# Fitting a minibinder to riboflavin synthase

The target is a bacterial riboflavin synthase, the enzyme that completes the synthesis of vitamin B2. The site combines a largely hydrophobic helix near its C-terminus with a neighbouring patch of strands and loops.

Target sequence: MFTGIVQGLGEVLAVDQRAPDFRSHTVRLPKGADADLRVGASVAHNGCCLTITRVHENGVADFDLMGETLAKTNLGTLQPGDKVNIERAARFGDEIGGHSMSGHITATAEISRIETHGLNRTVWFRLPENLKGYVFSKGFIGLDGCSLTIGTVSDSEFNVHLIPETLSRTLFGSRRAGERVNVEIDPQTQVIVDTVARILAEKDNA

Starting binder, 69 residues: SETKQEVKRRIRRLIEKIQDKINRGEASEEVTEEFWEILKELAEALINGASLAELKKFERKLEKLLKRR

The binder meets the site with two helices. Each step makes one or two replacements in the incumbent, the best binder so far, and is judged against it. All structures and binding effects here are computed, so however plausible they look, none is a measurement.

## 1. N23H and E29D

Asn23, on the binder's first helix, rests on the target's Val153 and makes a backbone hydrogen bond with Ser154. Glu29, on the second helix, forms a salt bridge with the target's Lys138. Are N23H and E29D tolerated without loss of predicted affinity?

Yes, and predicted affinity rises sharply, making this the incumbent. His23 packs against the target's Leu127, Lys132 and Val153 and hydrogen-bonds to the Lys132 backbone, while its own backbone pairs with Asp155 and Ser156. Asp29 gives up the salt bridge, and the binder's Thr32 settles on the target's Phe136. Closer seating may explain the gain, but neither replacement can claim it alone.

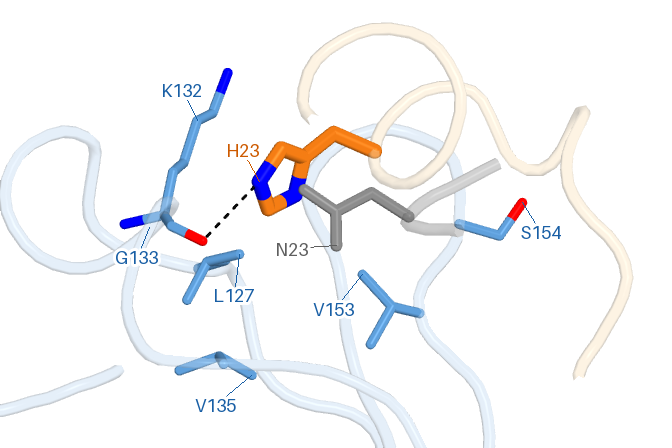
N23H, with the old side chain in gray, the new in orange, and target residues including Leu127, Lys132 and Val153 in blue. Only one of the repeated predictions is pictured each time, with dashes for its possible hydrogen bonds; some don't hold up in repeat predictions, and the text doesn't count them.

## 2. Q19H

Gln19, on the first helix, only grazes the target's Gly133. With Q19H, is modelled binding tightened or loosened?

Greatly loosened, by the look of it. No reliable pose emerges, so there are no new contacts to inspect. A rigid ring may fit beside this target loop less easily than a flexible glutamine.

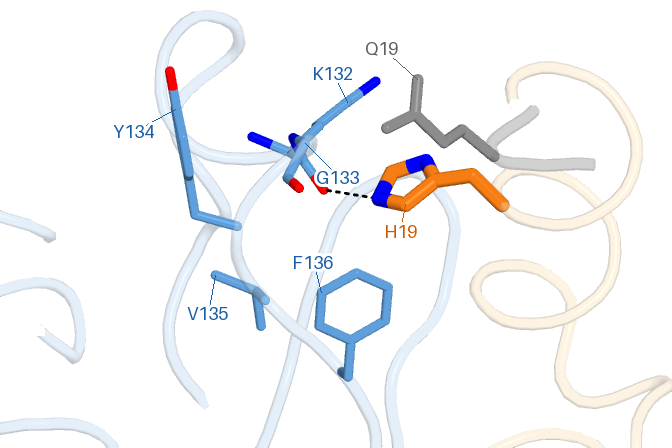
Q19H beside the target's Lys132, Gly133 and Phe136.

## 3. R12W

Arg12, on the first helix, brushes the target's Leu200. Is R12W worth synthesizing if the goal is tighter binding?

No, it is predicted to bind far worse. Trp12 does pack against the target's Ala197 and Leu200, so the contacts do not explain the loss. Added hydrophobic contact is no guarantee of a better design.

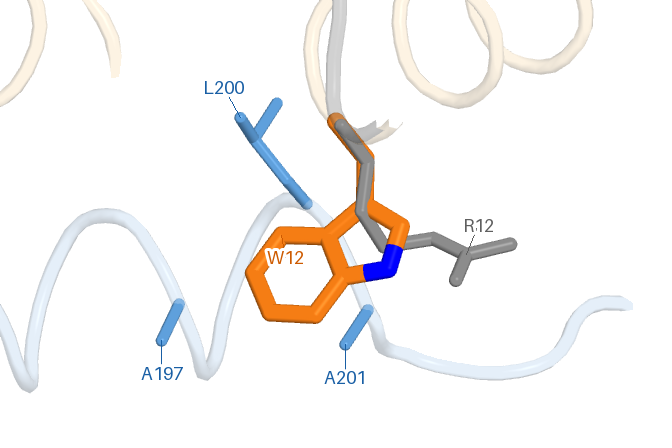
R12W near the target's Ala197, Leu200 and Ala201.

## 4. G25F

Gly25, in the loop between the binder's helices, lies lightly against the target's Val153, Ser154 and Asp155. How would you characterise the effect of G25F?

It is strongly unfavourable in the prediction, and the binder finds no convincing placement. Glycine allows backbone angles that other residues resist and takes almost no room, so phenylalanine may strain the turn or crowd the target.

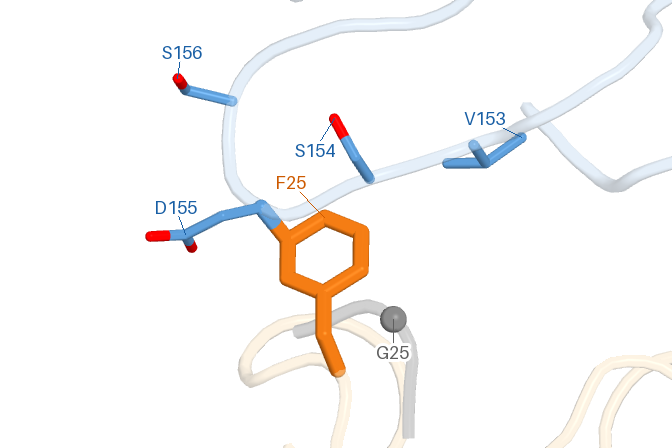
G25F alongside target residues Val153 to Ser156.

## 5. T3Y and T32I

Thr3, near the binder's N-terminus, makes no lasting target contact, while Thr32, on the second helix, leans on the target's Phe136. Would dropping T3Y with T32I from the panel mean missing a better binder?

No, predicted binding declines steeply. Tyr3 stays out of contact, Ile32 still meets Phe136, and the binder's Asp29 now touches the target's Lys138. Position 32 may prefer something small or polar, but the contacts show no clear cause and either replacement could be responsible.

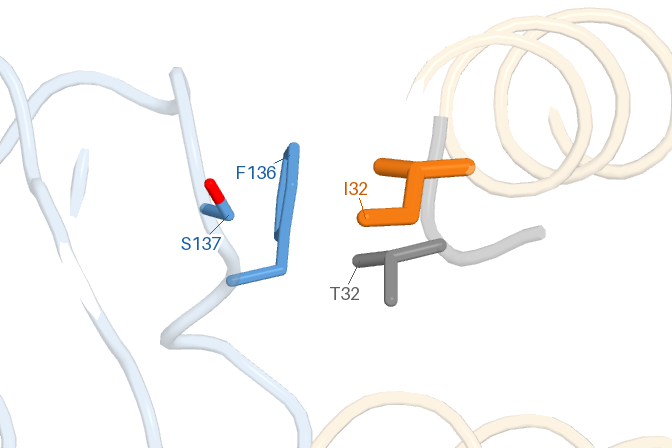
T32I next to the target's Phe136 and Ser137.

## 6. Q5R and H23A

Gln5, early in the first helix, has a backbone hydrogen bond to the target's Asp204. His23 holds its position among the target's Leu127, Lys132 and Val153. What do Q5R and H23A do to the interaction?

Nothing notable: the modelled interaction holds, and the incumbent stays. Arg5 sits near the target's like-charged Lys203. Ala23 loses the ring's contacts but still touches Lys132 and keeps the backbone bonds to Asp155 and Ser156, while the binder's Arg24 adds one to Asp155. Backbone pairing may matter more here than the ring.

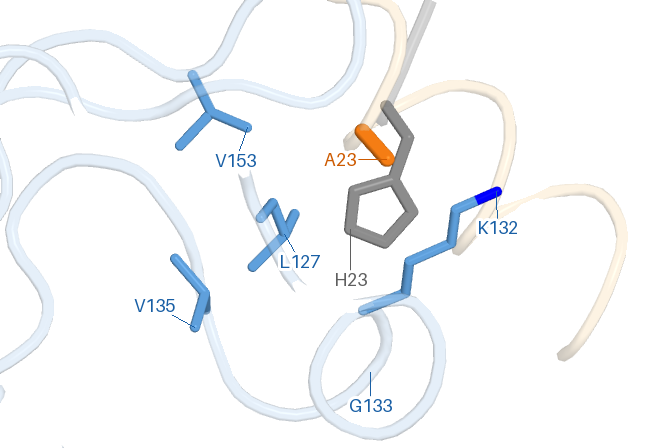
H23A among the target's Leu127, Lys132 and Val153.

## 7. R24K and D29N

Arg24, ending the first helix, skims the target's Ser154 and Asp155, and Asp29 skims its Ser137 and Lys138. Are R24K and D29N tolerated without loss of predicted affinity?

Yes, with predicted affinity about unchanged, so neither is adopted. Lys24 stays as peripheral as arginine. Asn29 hydrogen-bonds to Ser137, while the binder's His23 loses its bond to the target's Lys132 backbone. A negative charge at position 29 appears dispensable.

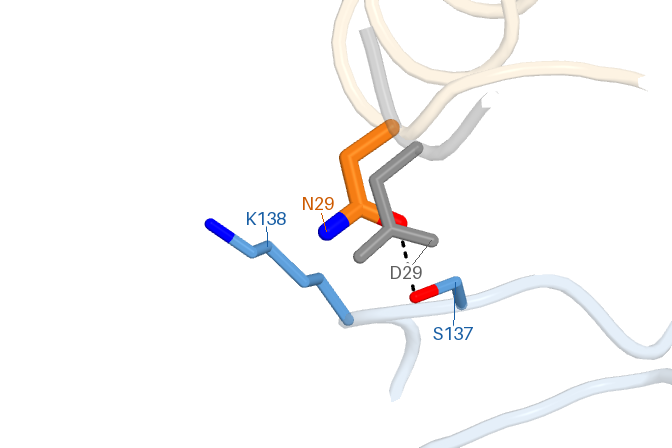
D29N facing the target's Ser137 and Lys138.

## 8. I11M and K40R

Ile11, on the first helix, packs against the target's Leu200, and Lys40, on the second, against its Ile192. With I11M and K40R, is modelled binding tightened or loosened?

Loosened, it seems. Both new side chains keep those partners, and additions elsewhere include a salt bridge from the binder's Asp29 to the target's Lys138. The contacts leave the decline unexplained.

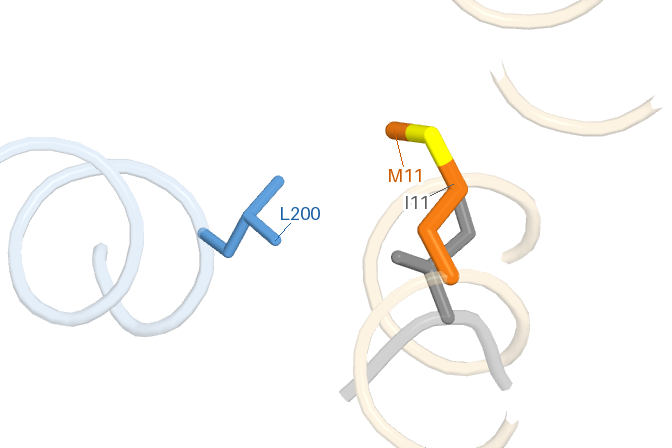
I11M against the target's Leu200.

## 9. G25R and A43V

Gly25 lies close to target residues Val153 to Asp155, and Ala43, on the second helix, just reaches the target's Ile192 and Val196. Is G25R with A43V worth synthesizing for tighter binding?

No, it is expected to bind much worse, and its pose is uncertain. Two chemically unlike substitutes for Gly25 now share this result, suggesting that the turn needs glycine. Valine might also crowd the target helix, but it is not tested alone.

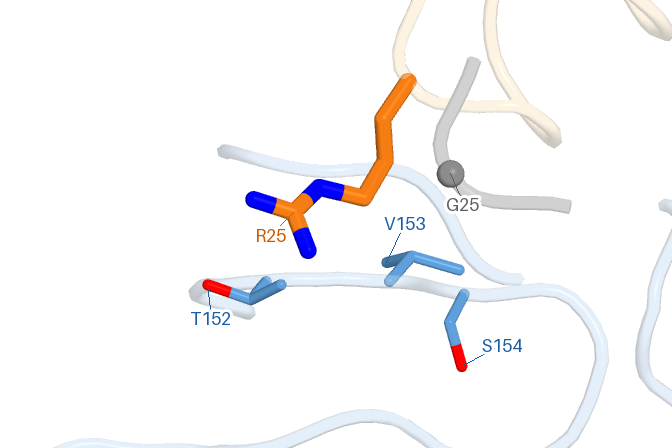
G25R near the target's Thr152, Val153 and Ser154.

## 10. R24H

Arg24 has only glancing contact with the target's Ser154 and Asp155. How would you characterise the effect of R24H?

Predicted binding suffers badly. His24 hardly reaches Asp155, and the binder's Thr32 comes off the target's Phe136. That distant loss hints that position 24 influences how the binder sits, though its own contacts reveal little.

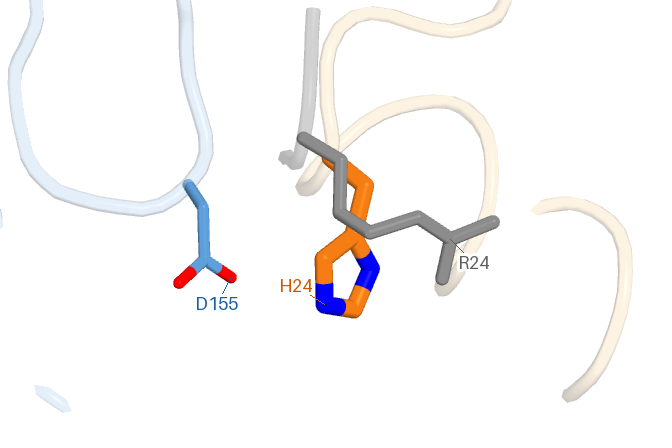
R24H beside the target's Asp155.

## 11. H23F and E33R

His23 packs and hydrogen-bonds around the target's Lys132, and Glu33, on the second helix, forms a salt bridge with its Lys138. Would dropping H23F with E33R mean missing a better binder?

No, it is predicted to bind about the same, and the incumbent remains. Phe23 packs against the target's Leu127, Lys132 and Ser156 without histidine's hydrogen bonds, and Arg33 puts a positive charge near Lys138. Unless the replacements offset each other, neither those bonds nor the salt bridge is essential.

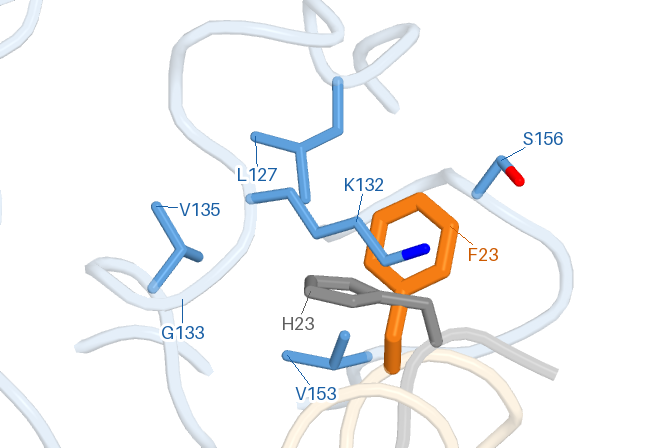
H23F among the target's Leu127, Lys132 and Ser156.

## 12. K8E and E33L

Lys8, on the first helix, lies across the target's Leu200, while Glu33 pairs with its Lys138. What do K8E and E33L do to the interaction?

They loosen the modelled interaction drastically, leaving no trustworthy pose. Since the previous step tolerates losing Glu33, suspicion falls on Glu8, which could be repelled by the target's Glu202 and Asp204. Leu33 cannot be cleared, however.

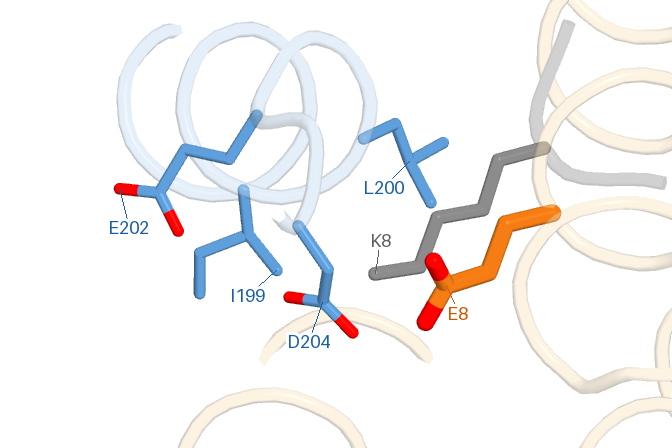
K8E near the target's Leu200, Glu202 and Asp204.

## 13. R24L and T32S

Arg24 grazes the target's Ser154 and Asp155, and Thr32 rests on its Phe136. Are R24L and T32S tolerated without loss of predicted affinity?

Yes, and predicted affinity improves, so both enter the incumbent. Leu24 makes little contact, but Ser32 hydrogen-bonds to the target's Ser137 backbone. The binder's Asp29 now packs and hydrogen-bonds with the target's Thr152, and its Phe35 reaches Phe136. Losing threonine's methyl group may let the second helix settle closer, though Leu24 may contribute too.

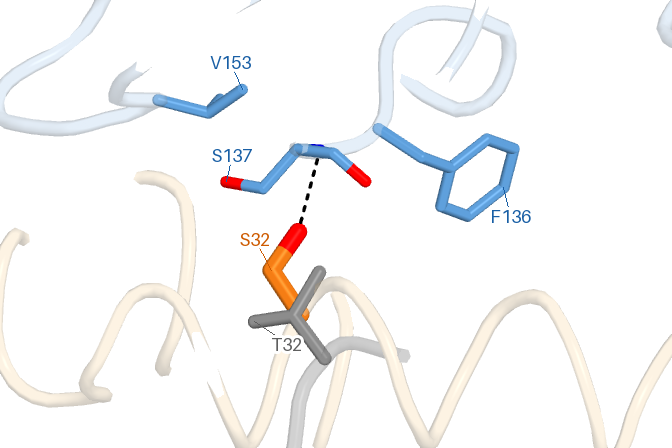
T32S by the target's Phe136, Ser137 and Val153.

## 14. H23S and L24R

His23 now touches the target's Lys132 and pairs through its backbone with Asp155 and Ser156, while Leu24 brushes Asp155. With H23S and L24R, is modelled binding tightened or loosened?

Loosened, apparently. Ser23 keeps those contacts, and the binder's Glu33 regains its salt bridge with the target's Lys138. However, Asp29 lets go of the target's Thr152, and Ser32 of its Ser137. Ser32 alone therefore does not secure these bonds, which seem to depend on position 23, position 24 or both.

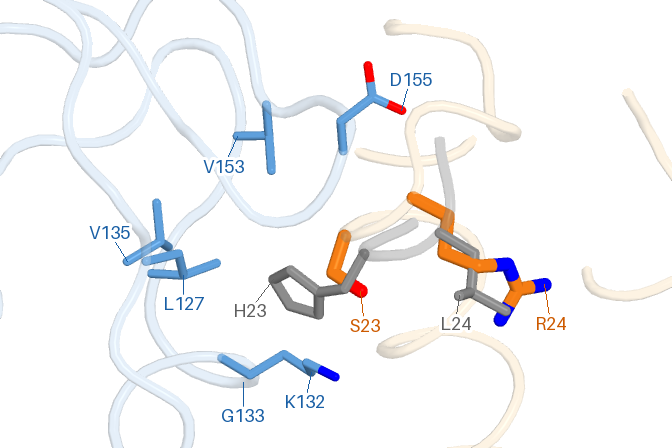
H23S and L24R with the target's Lys132, Val153 and Asp155.

## 15. W36F

Trp36, midway along the second helix, packs against the target's Phe136, Thr189 and Ile192. Is W36F worth synthesizing for tighter binding?

Yes, it is predicted to bind better and becomes the incumbent. Phe36 keeps the same partners, while the binder's Asp29 gains packing on the target's Ser137, and its Leu42 on the target's Val196. The smaller ring probably fills the same hydrophobic space while letting the rest of the helix approach.

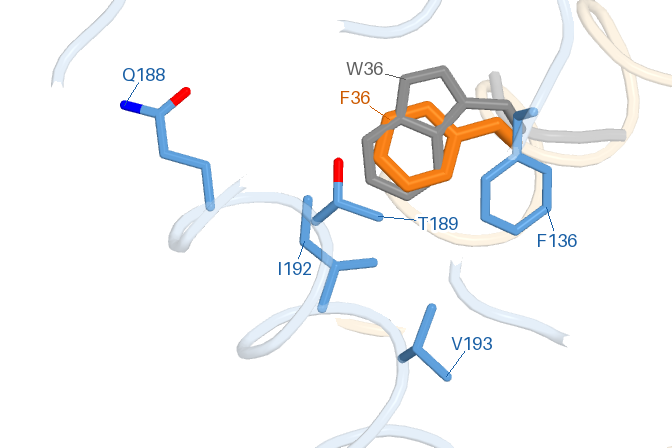
W36F among the target's Phe136, Thr189 and Ile192.

## 16. K8V and I15H

Lys8 packs on the target's Leu200, and Ile15, further along the first helix, lightly touches its Val196 and Leu200. How would you characterise the effect of K8V with I15H?

It is unfavourable in the prediction. Val8 meets the target's Leu200, Lys203 and Asp204, and the binder's Arg9 forms a salt bridge with Asp204. Yet His15 only grazes Val196, and the binder's Ile11 loses Leu200. Contacts at the target's charged tail may be poor compensation for hydrophobic packing.

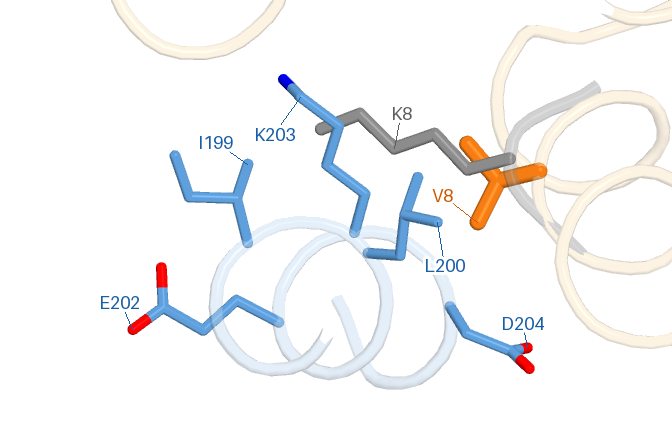
K8V near the target's Leu200, Lys203 and Asp204.

## 17. L46P

Leu46, late in the second helix, nestles against the target's Val196, Ile199 and Leu200. Would dropping L46P mean missing a better binder?

No, predicted binding declines. Pro46 makes no lasting contact, and the binder's Ile47 loses the target's Thr195. New hydrogen bonds from the binder's Lys8 to the backbone of the target's Ile199 and Glu202 do not make up for it. Proline removes a well-placed hydrophobic side chain and probably distorts the helix.

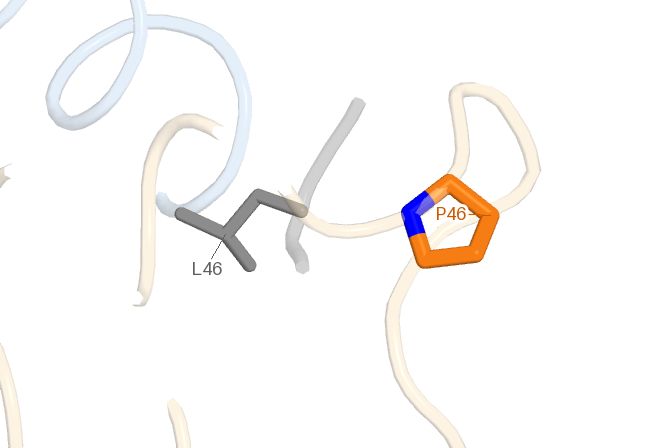
L46P, with the old binder laid onto the new pose and no target residue close enough to be drawn.

## What this target wants

The best design is the incumbent from step 15, carrying N23H, R24L, E29D, T32S and W36F. It is predicted to bind far better than the start, with a confidently modelled interface.

Final binder: SETKQEVKRRIRRLIEKIQDKIHLGEASDEVSEEFFEILKELAEALINGASLAELKKFERKLEKLLKRR

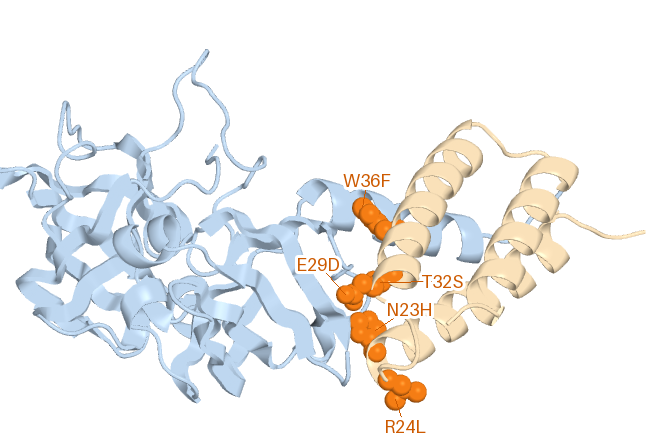
The final complex, with the target pale blue, the binder pale orange and the side chains that differ from the start as orange spheres.

The predictions favour hydrophobic cover along the target helix from Ile192 to Leu200, supplied by the binder's Ile11, Leu42, Leu46 and Ile47 and the long side chains of Lys8, Arg12 and Lys40. The binder's Phe35, Phe36 and Leu39 gather around the target's Phe136, with phenylalanine preferred over tryptophan at 36.

At the strands and loops, they favour short polar side chains, Asp29 and Ser32, bonding to the target's Ser137 and Thr152, in combination with His23 and Leu24. Position 23 accepts varied side chains, at least in paired replacements, and salt bridges to the target's Lys138 appear optional.

They argue against replacing the binder's Gly25, and against tryptophan at 12, histidine at 19 or 24, and proline at 46. Glutamate at 8 and isoleucine at 32 are also suspect, although each is tested only alongside another replacement.